Mutating a minibinder against an Arthrobacter TIGR03089 family protein

This site on a TIGR03089 family protein from Arthrobacter posed a problem of mixed chemistry. Arginines and glutamates lay among leucines, valines and a methionine, spread over helices, strands and loops. A binder had to cover the greasy side chains without leaving the charged ones deprived of both water and a partner.

The target sequence was: MAPLKSVAELCESLRSASGAPRLIWYGPGSERVELSGRVLENWVAKTSNMLVEELDAVAGTVVAVGMPPHWKSLVWALASWQVGAVTVLRDETVRNEGTAPGDGAPVDVRLTMDAAPEAPVGRGGGREDELLVLVAPGALDMRWPGTLPSGAVDYAATVRAFGDVYLEDPADSSAELIRAGGKSFTFNDLLDGADQPAEGIWLVPASLPLLTVLPAAVRIWAAGGTVVLVHPEVEVTDRLMEGERVTARLAV

The 63-residue binder began as: HKLGPPPIEEADVIVGNLYFKYIENSGLSYEEGLEKIIEQIKKVAEYFDEGSEEILLKALKKL

Co-folded model of the target and the binder:
């Protein structure tokens, strides 16, 4: 058994990994983003520092992840967990395009890739209690491409200014990481799956729910593997599989 | 408003993405693909401090 016991240990293992990729993203418009463990962890650290310094995150901060599986949504999940925040995901058993994650619970930070999000009122009932963060999906998006709602934070324009080393004390290793549909998951819960991934290069369809993709990614990285995350619009061809040397596919 | 120069690792990611798009996964000739990459590097460099275009072009030369 790999002895990872916390998100902090996972993040350190990514930072200290060799130069081999840990996350490869295939997106629309011939986008391919290749992140080594070190570069992935640089993004995670910058996002964690932004959470603490700009978004006032503390242990127990609630981050609603209103994004599909994407290399940036994986960064945000790791970064949120690193600072002691809990990520609230959409319940897979009740899929609805208009339904935002975090139904029935206060939300401190809401993440979206949508230009005109409909968000529930946050903790305390005021707009100043819930921060909206717009996450431009393109790797080359240096700013949100549209109009920002009043009071919203532009992730692309902001995150690069933050430090790429996270130096705060580690979050509680038993902290809640994921909340979805009344279910709660800790770090150990993410590793305790019946189909524990082995090492290797895993193709992960981004059409799968984020509640499926995030535990799989954690398991794959804990085993020293690579996640090849593929947007639904991208055709998975033999050339892609062979070119990336894919050894396994995540199945529903 | 401008960011500081990109770290070398981010420059490699940016250029690798452009190289995939315009060289590996396009119908363009190598020369046409490079022209597109250089055009995009100049646009991206507008968001960073002076010297960023040179950093990005150095990353391209590695490929």
């Amino acid at each position: 058994m790999a002895p990872l016991k916390s998100v902090a240990e996972l993040c350190e293992s990514l930072r200290s990994a060799s130069g081999a990729p840990r996350l490869i993203w295939y997106g629309p418009g011939s986008e391919r983003v290749e992140l080594s463990g070190r570069v992935l962890e640089n993004w995670v650290a910058k996002t964690s520092n932004m959470l603490v310094e700009e978004l006032d995150a503390v242990a127990g901060t609630v981050v609603a992840v209103g994004m599909p599986p994407h290399w940036k949504s994986l960064v945000w999940a790791l970064a949120s967990w690193q600072v002691g925040a809990v990520t609230v995901l959409r319940d897979e058993t009740v899929r609805n395009e208009g339904t935002a994650p975090g139904d029935g619970a206060p939300v401190d930070v809401r993440l979206t890739m949508d230009a005109a999000p409909e968000a529930p009122v946050g903790r305390g009932g005021g707009r100043e209690d819930e921060l909206l963060v717009l996450v431009a999906p393109g790797a080359l998006d240096m700013r949100w491409p549209g109009t920002l709602p009043s009071g919203a934070v532009d992730y692309a324009a902001t995150v690069r200014a933050f430090g790429d080393v996270y130096l705060e004390d580690p979050a509680d290793s038993s902290a809640e990481l994921i909340r979805a549909g009344g279910k709660s998951f800790t770090f150990n819960d993410l590793l305790d799956g019946a189909d524990q991934p082995a090492e290797g290069i895993w193709l992960v369809p981004a059409s799968l729910p984020l509640l499926t993709v995030l535990p799989a990614a954690v398991r794959i990285w804990a085993a020293g593997g690579t996640v090849v995350l593929v947007h639904p619009e991208v055709e998975v061809t033999d050339r892609l599989m062979e070119g990336e040397r894919v050894t396994a596919r995540l199945a529903v | 408003h401008k960011l500081g120069p990109p770290p070398i690792e981010e420059a490699d990611v940016i250029v690798g993405n452009l190289y995939f798009k315009y060289i590996e996964n396009s119908g363009l000739s190598y020369e046409e693909g490079l022209e597109k990459i250089i055009e995009q590097i100049k646009k991206v460099a507008e968001y960073f401090d002076e010297g960023s275009e040179e950093i990005l072009l150095k990353a391209l030369k590695k490929l």

All structures and binding effects described here were computed, and none was measured. Each mutant was made from the parent sequence, meaning the best design at that point, and compared with it.

With p.Leu3Phe, in the binder's N-terminal loop, predicted binding was much stronger. Leucine had touched only target Arg160, whereas phenylalanine also reached target Met142 and Ala157. The broader ring probably covered this patch more fully, outweighing the loss of a hydrogen bond between the backbone of binder Glu24 and target Arg239. This mutant became the parent sequence.

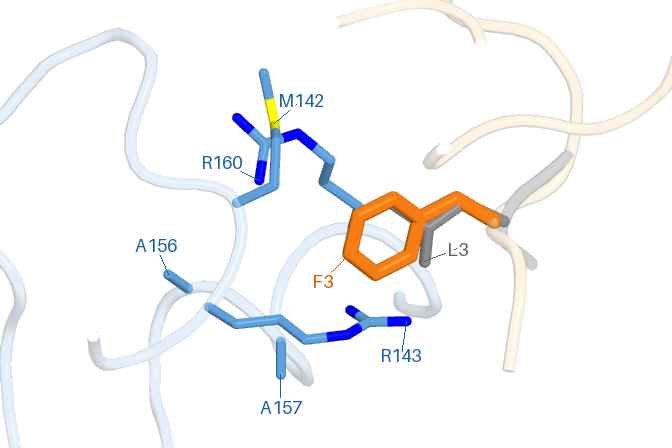
The p.Leu3Phe site, with the old side chain in gray, the new one in orange and target residues, including Met142, Ala157 and Arg160, in blue. In every panel, a dashed line is a polar contact in that particular model; the text follows the consensus of the predictions, so the two can differ.

The p.Lys21Leu mutant, in the first helix, scored far below the parent sequence. Lysine had rested against target Ser30, and with leucine the binder could not be placed reliably. A branched hydrocarbon may have been a poor neighbour for this polar loop residue.

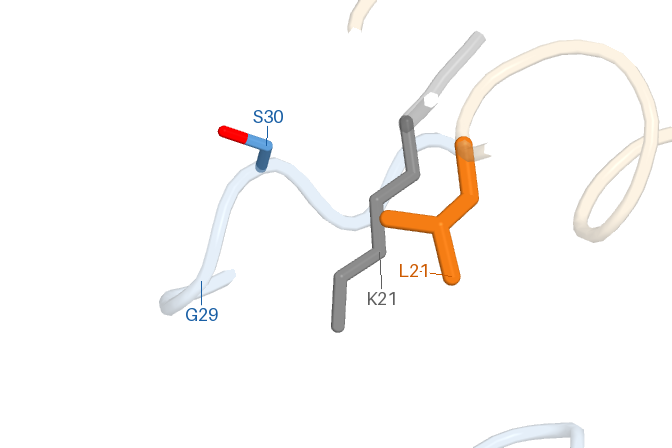
The p.Lys21Leu site beside target Gly29 and Ser30.

At the N-terminus, p.His1Met was predicted to be harmless, though no improvement, and was not kept. The histidine's backbone had hydrogen-bonded to target Arg143, while methionine made no lasting contact. That bond apparently contributed little.

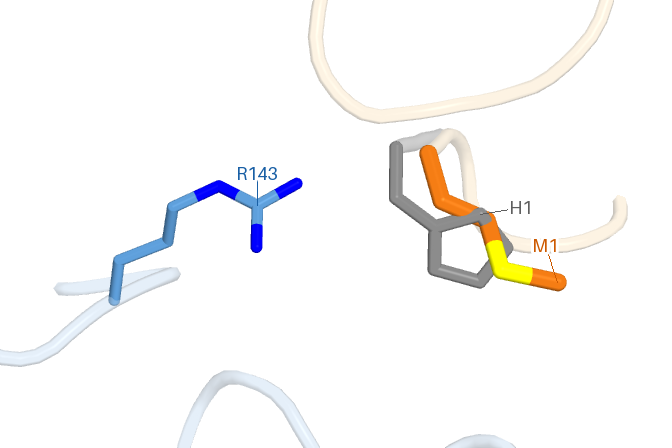
The p.His1Met site with target Arg143.

The calculation strongly disfavored p.Val13Tyr in the first helix. Valine had sat against target Leu35. Tyrosine kept that contact, reached target Val33, Trp43, Trp71 and Ala139, and hydrogen-bonded to the Ala139 backbone. The added contacts did not explain the result, although fitting so large a ring may have disturbed the seating of the helix.

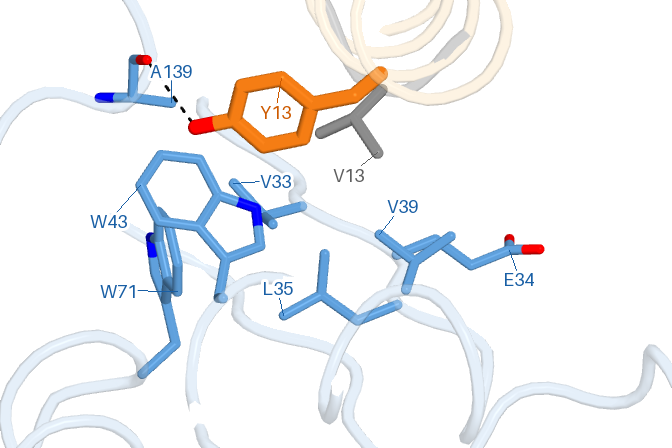
The p.Val13Tyr site among target Val33, Leu35, Trp43, Trp71 and Ala139.

In the N-terminal loop, p.Lys2Tyr weakened predicted binding. Neither residue held a persistent contact with the target, but binder Phe3 lost target Met142 and Arg160, and binder Val13 lost target Leu35. The harm therefore seemed indirect, perhaps through a rearranged loop.

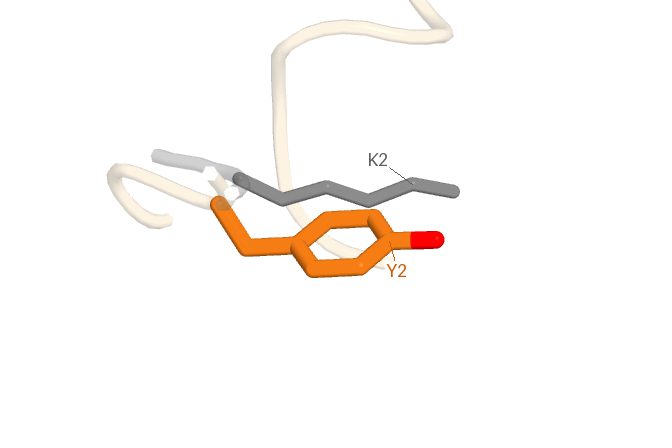
The p.Lys2Tyr site, with no target residue near enough to draw.

With p.Leu18Phe, in the first helix, the modelled interface deteriorated sharply. Both side chains lay against target Leu140, so the contacts offered no explanation. A flat, rigid ring may simply have fitted less well than leucine.

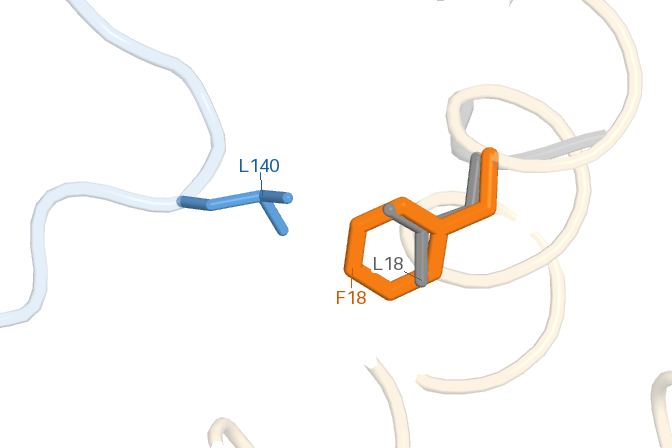
The p.Leu18Phe site next to target Leu140.

The p.Phe48Trp mutant, in the loop after the second helix, scored below the parent sequence. Tryptophan met target Met142 and Arg160 just as phenylalanine had. Its extra bulk found no new partner and may have been awkward to accommodate.

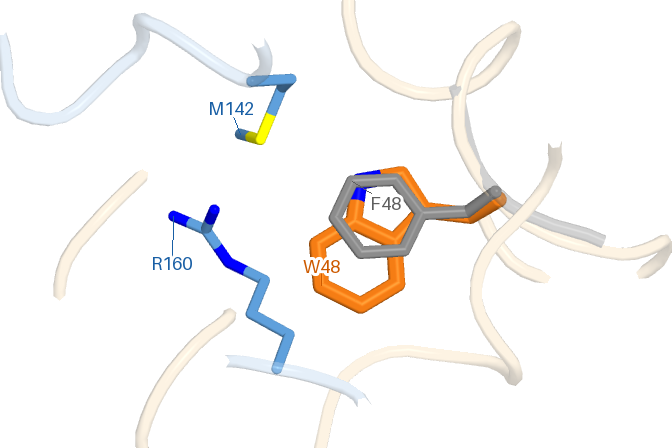
The p.Phe48Trp site with target Met142 and Arg160.

In the first helix, p.Phe20Leu was predicted to be very harmful. The ring had lain against target Tyr26, Ser30, Glu31 and Arg32, and the leucine mutant had no dependable binding geometry. Hydrophobicity alone seemed insufficient where a broad aromatic face had spanned these residues.

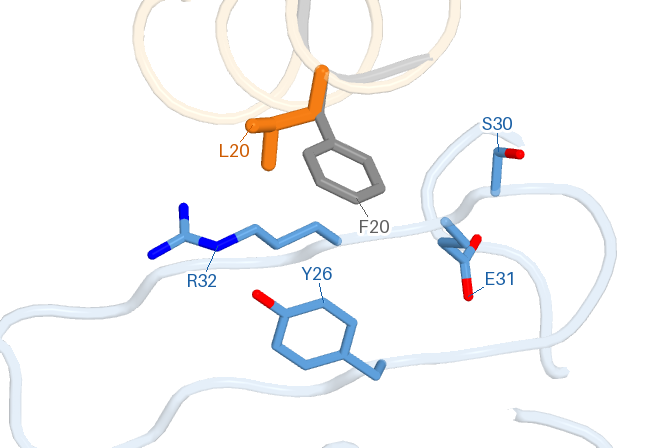
The p.Phe20Leu mutant overlaid on the parent pose, near target Tyr26, Ser30, Glu31 and Arg32.

For the loop mutation p.Phe48Val, predicted binding was much weaker. Phenylalanine had covered target Met142 and Arg160, but with valine the binder's placement became uncertain. Taken with the tryptophan result, this suggested a preferred size, with valine too short and tryptophan too bulky.

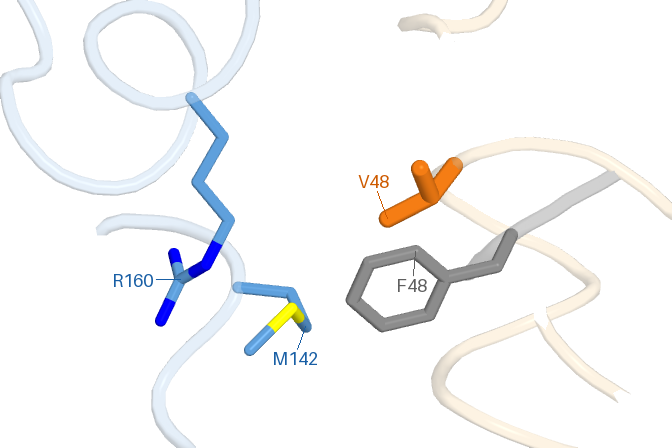
The p.Phe48Val site with target Met142 and Arg160.

The p.Phe20Asp mutant scored far below the parent sequence. No trustworthy arrangement of the complex emerged once the ring's contacts with target Tyr26 and its neighbours were given up. A carboxylate near target Glu31 could have been unwelcome, but neutral leucine had also fared badly, making loss of the ring the likelier common cause.

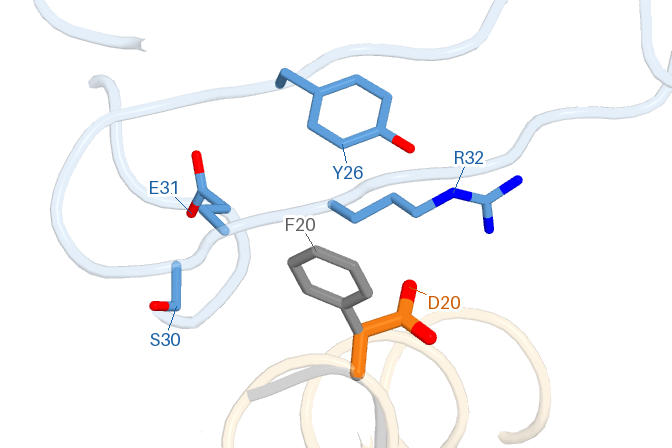
The p.Phe20Asp mutant overlaid on the parent pose, near target Tyr26, Ser30, Glu31 and Arg32.

With p.Pro5Leu, in the N-terminal loop, the modelled interface improved. Neither proline nor leucine engaged the target consistently, but the hydrogen bond between the binder's Glu24 backbone and target Arg239 returned. Releasing proline's backbone constraint may have let the binder settle better, though no local contact showed this. The mutation joined p.Leu3Phe in the parent sequence.

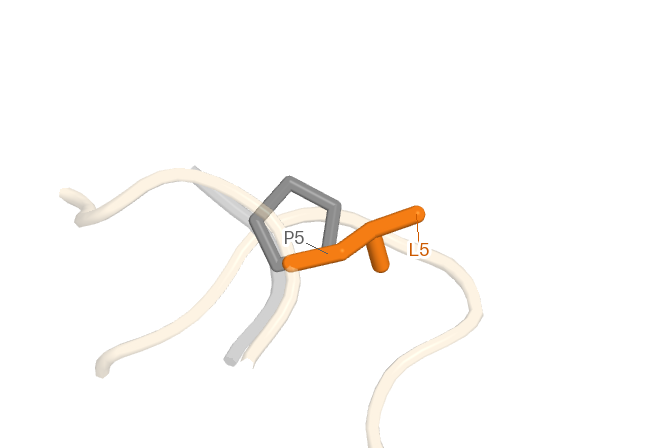
The p.Pro5Leu site, with no target residue near enough to draw.

Back in the first helix, p.Lys21Ala was strongly disfavored by the calculation. Alanine gave up the contact with target Ser30, binder Glu9 lost its salt bridge to target Arg38, and binder Asn17 no longer leaned on target Arg32. Since leucine had also been harmful, lysine's length and charged tip probably helped to position the helix.

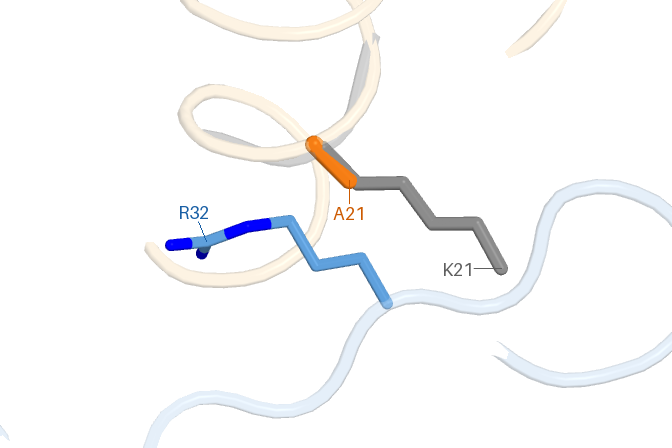
The p.Lys21Ala site near target Arg32, with the parent binder overlaid on the mutant's pose.

Just beyond that helix, p.Asn25Asp left predicted binding essentially unchanged and was not carried forward. Aspartate, similar in shape to asparagine, preserved both the packing and the hydrogen bond with target Ser30. The serine seemed to accept an amide or a carboxylate equally.

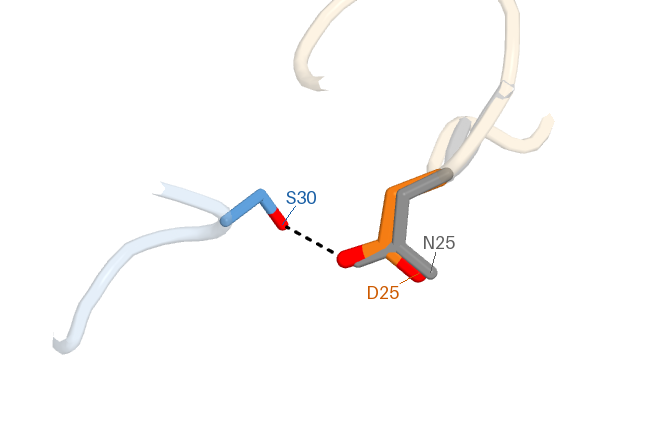
The p.Asn25Asp site beside target Ser30.

The p.His1Lys mutant scored level with the parent sequence, so histidine stayed. The hydrogen bond to target Arg143 persisted, plausibly because it used the binder's backbone. As with methionine, the identity of this terminal side chain appeared to matter little.

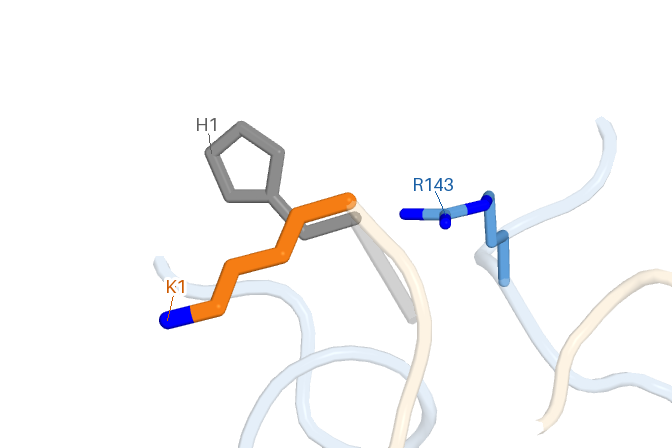
The p.His1Lys site with target Arg143.

In the first helix, p.Ile14Phe made predicted binding far weaker. Isoleucine had nestled against target Leu140, and the phenylalanine mutant could not be positioned with any certainty. As at binder position 18, the surface around that leucine seemed to suit an aliphatic partner better than a ring.

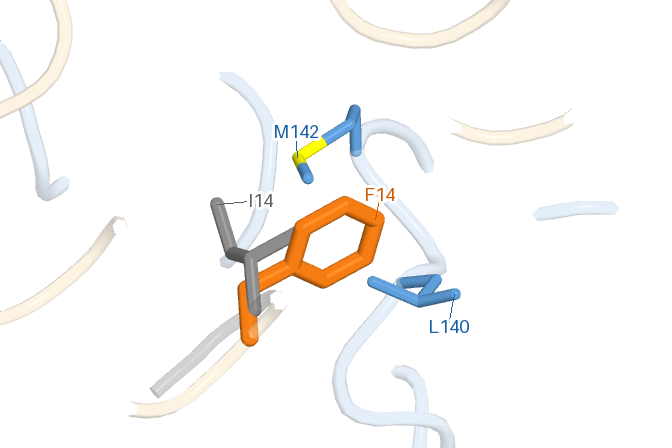
The p.Ile14Phe mutant overlaid on the parent pose, near target Leu140 and Met142.

In the second helix, p.Tyr47Ser was predicted to be neutral and was not adopted. Tyrosine had touched target Met142 and Arg143, while serine retained only Met142. This ring was apparently dispensable, unlike that of its binder neighbour Phe48.

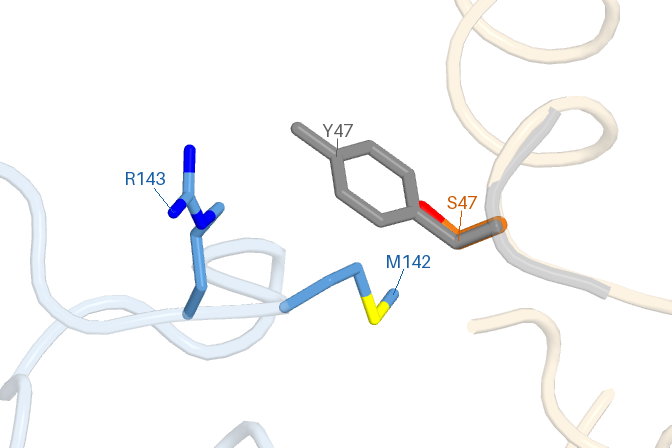
The p.Tyr47Ser site with target Met142 and Arg143.

With p.Glu10Gln, in the first helix, the modelled interface deteriorated greatly. The salt bridge to target Arg160 became a hydrogen bond, although glutamine still lay against that arginine and also touched target Met142. Binder Glu9 left target Val39 and its salt bridge with Arg38 for target Asn42 and Trp43. Binder Val13 lost target Leu35, and binder Pro7 met target Arg160. Removing the charge while keeping the shape thus appeared to shift the helix.

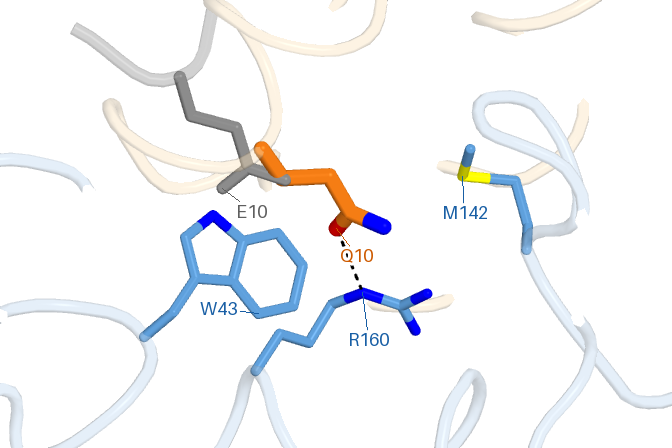
The p.Glu10Gln site among target Trp43, Met142 and Arg160.

The best design overall was p.Leu3Phe/p.Pro5Leu, which scored far above the starting binder and had a confidently predicted interface.

Its sequence was: HKFGLPPIEEADVIVGNLYFKYIENSGLSYEEGLEKIIEQIKKVAEYFDEGSEEILLKALKKL

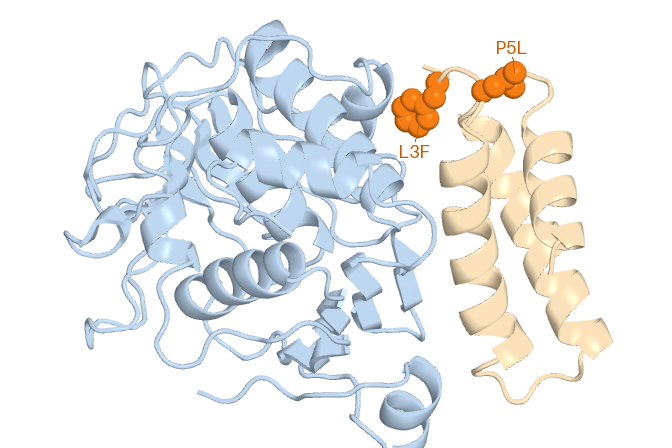
The whole final complex, with the target in pale blue, the binder in pale orange and the side chains of p.Leu3Phe/p.Pro5Leu as orange spheres.

The predictions favored a binder whose first helix carried much of the interface with closely matched side chains. These were a negatively charged Glu10 for target Arg160, a compact Val13 for target Leu35, aliphatic Ile14 and Leu18 for target Leu140, an aromatic Phe20 beside target Tyr26, and a long, polar Lys21 by target Ser30. Binder Glu9 and Asn17 added polar links to target Arg38 and the Arg32 backbone, but were never mutated. Outside that helix, the calculation preferred phenylalanine at binder positions 3 and 48, both against target Met142 and Arg160, and leucine over proline at position 5. Binder positions 1, 25 and 47 tolerated the substitutions tried.

The changes to avoid in the binder, by these predictions, were bulky rings at positions 13, 14 and 18, tyrosine at 2, a larger or smaller residue at 48, and loss of the charge at 10, the ring at 20 or the lysine at 21.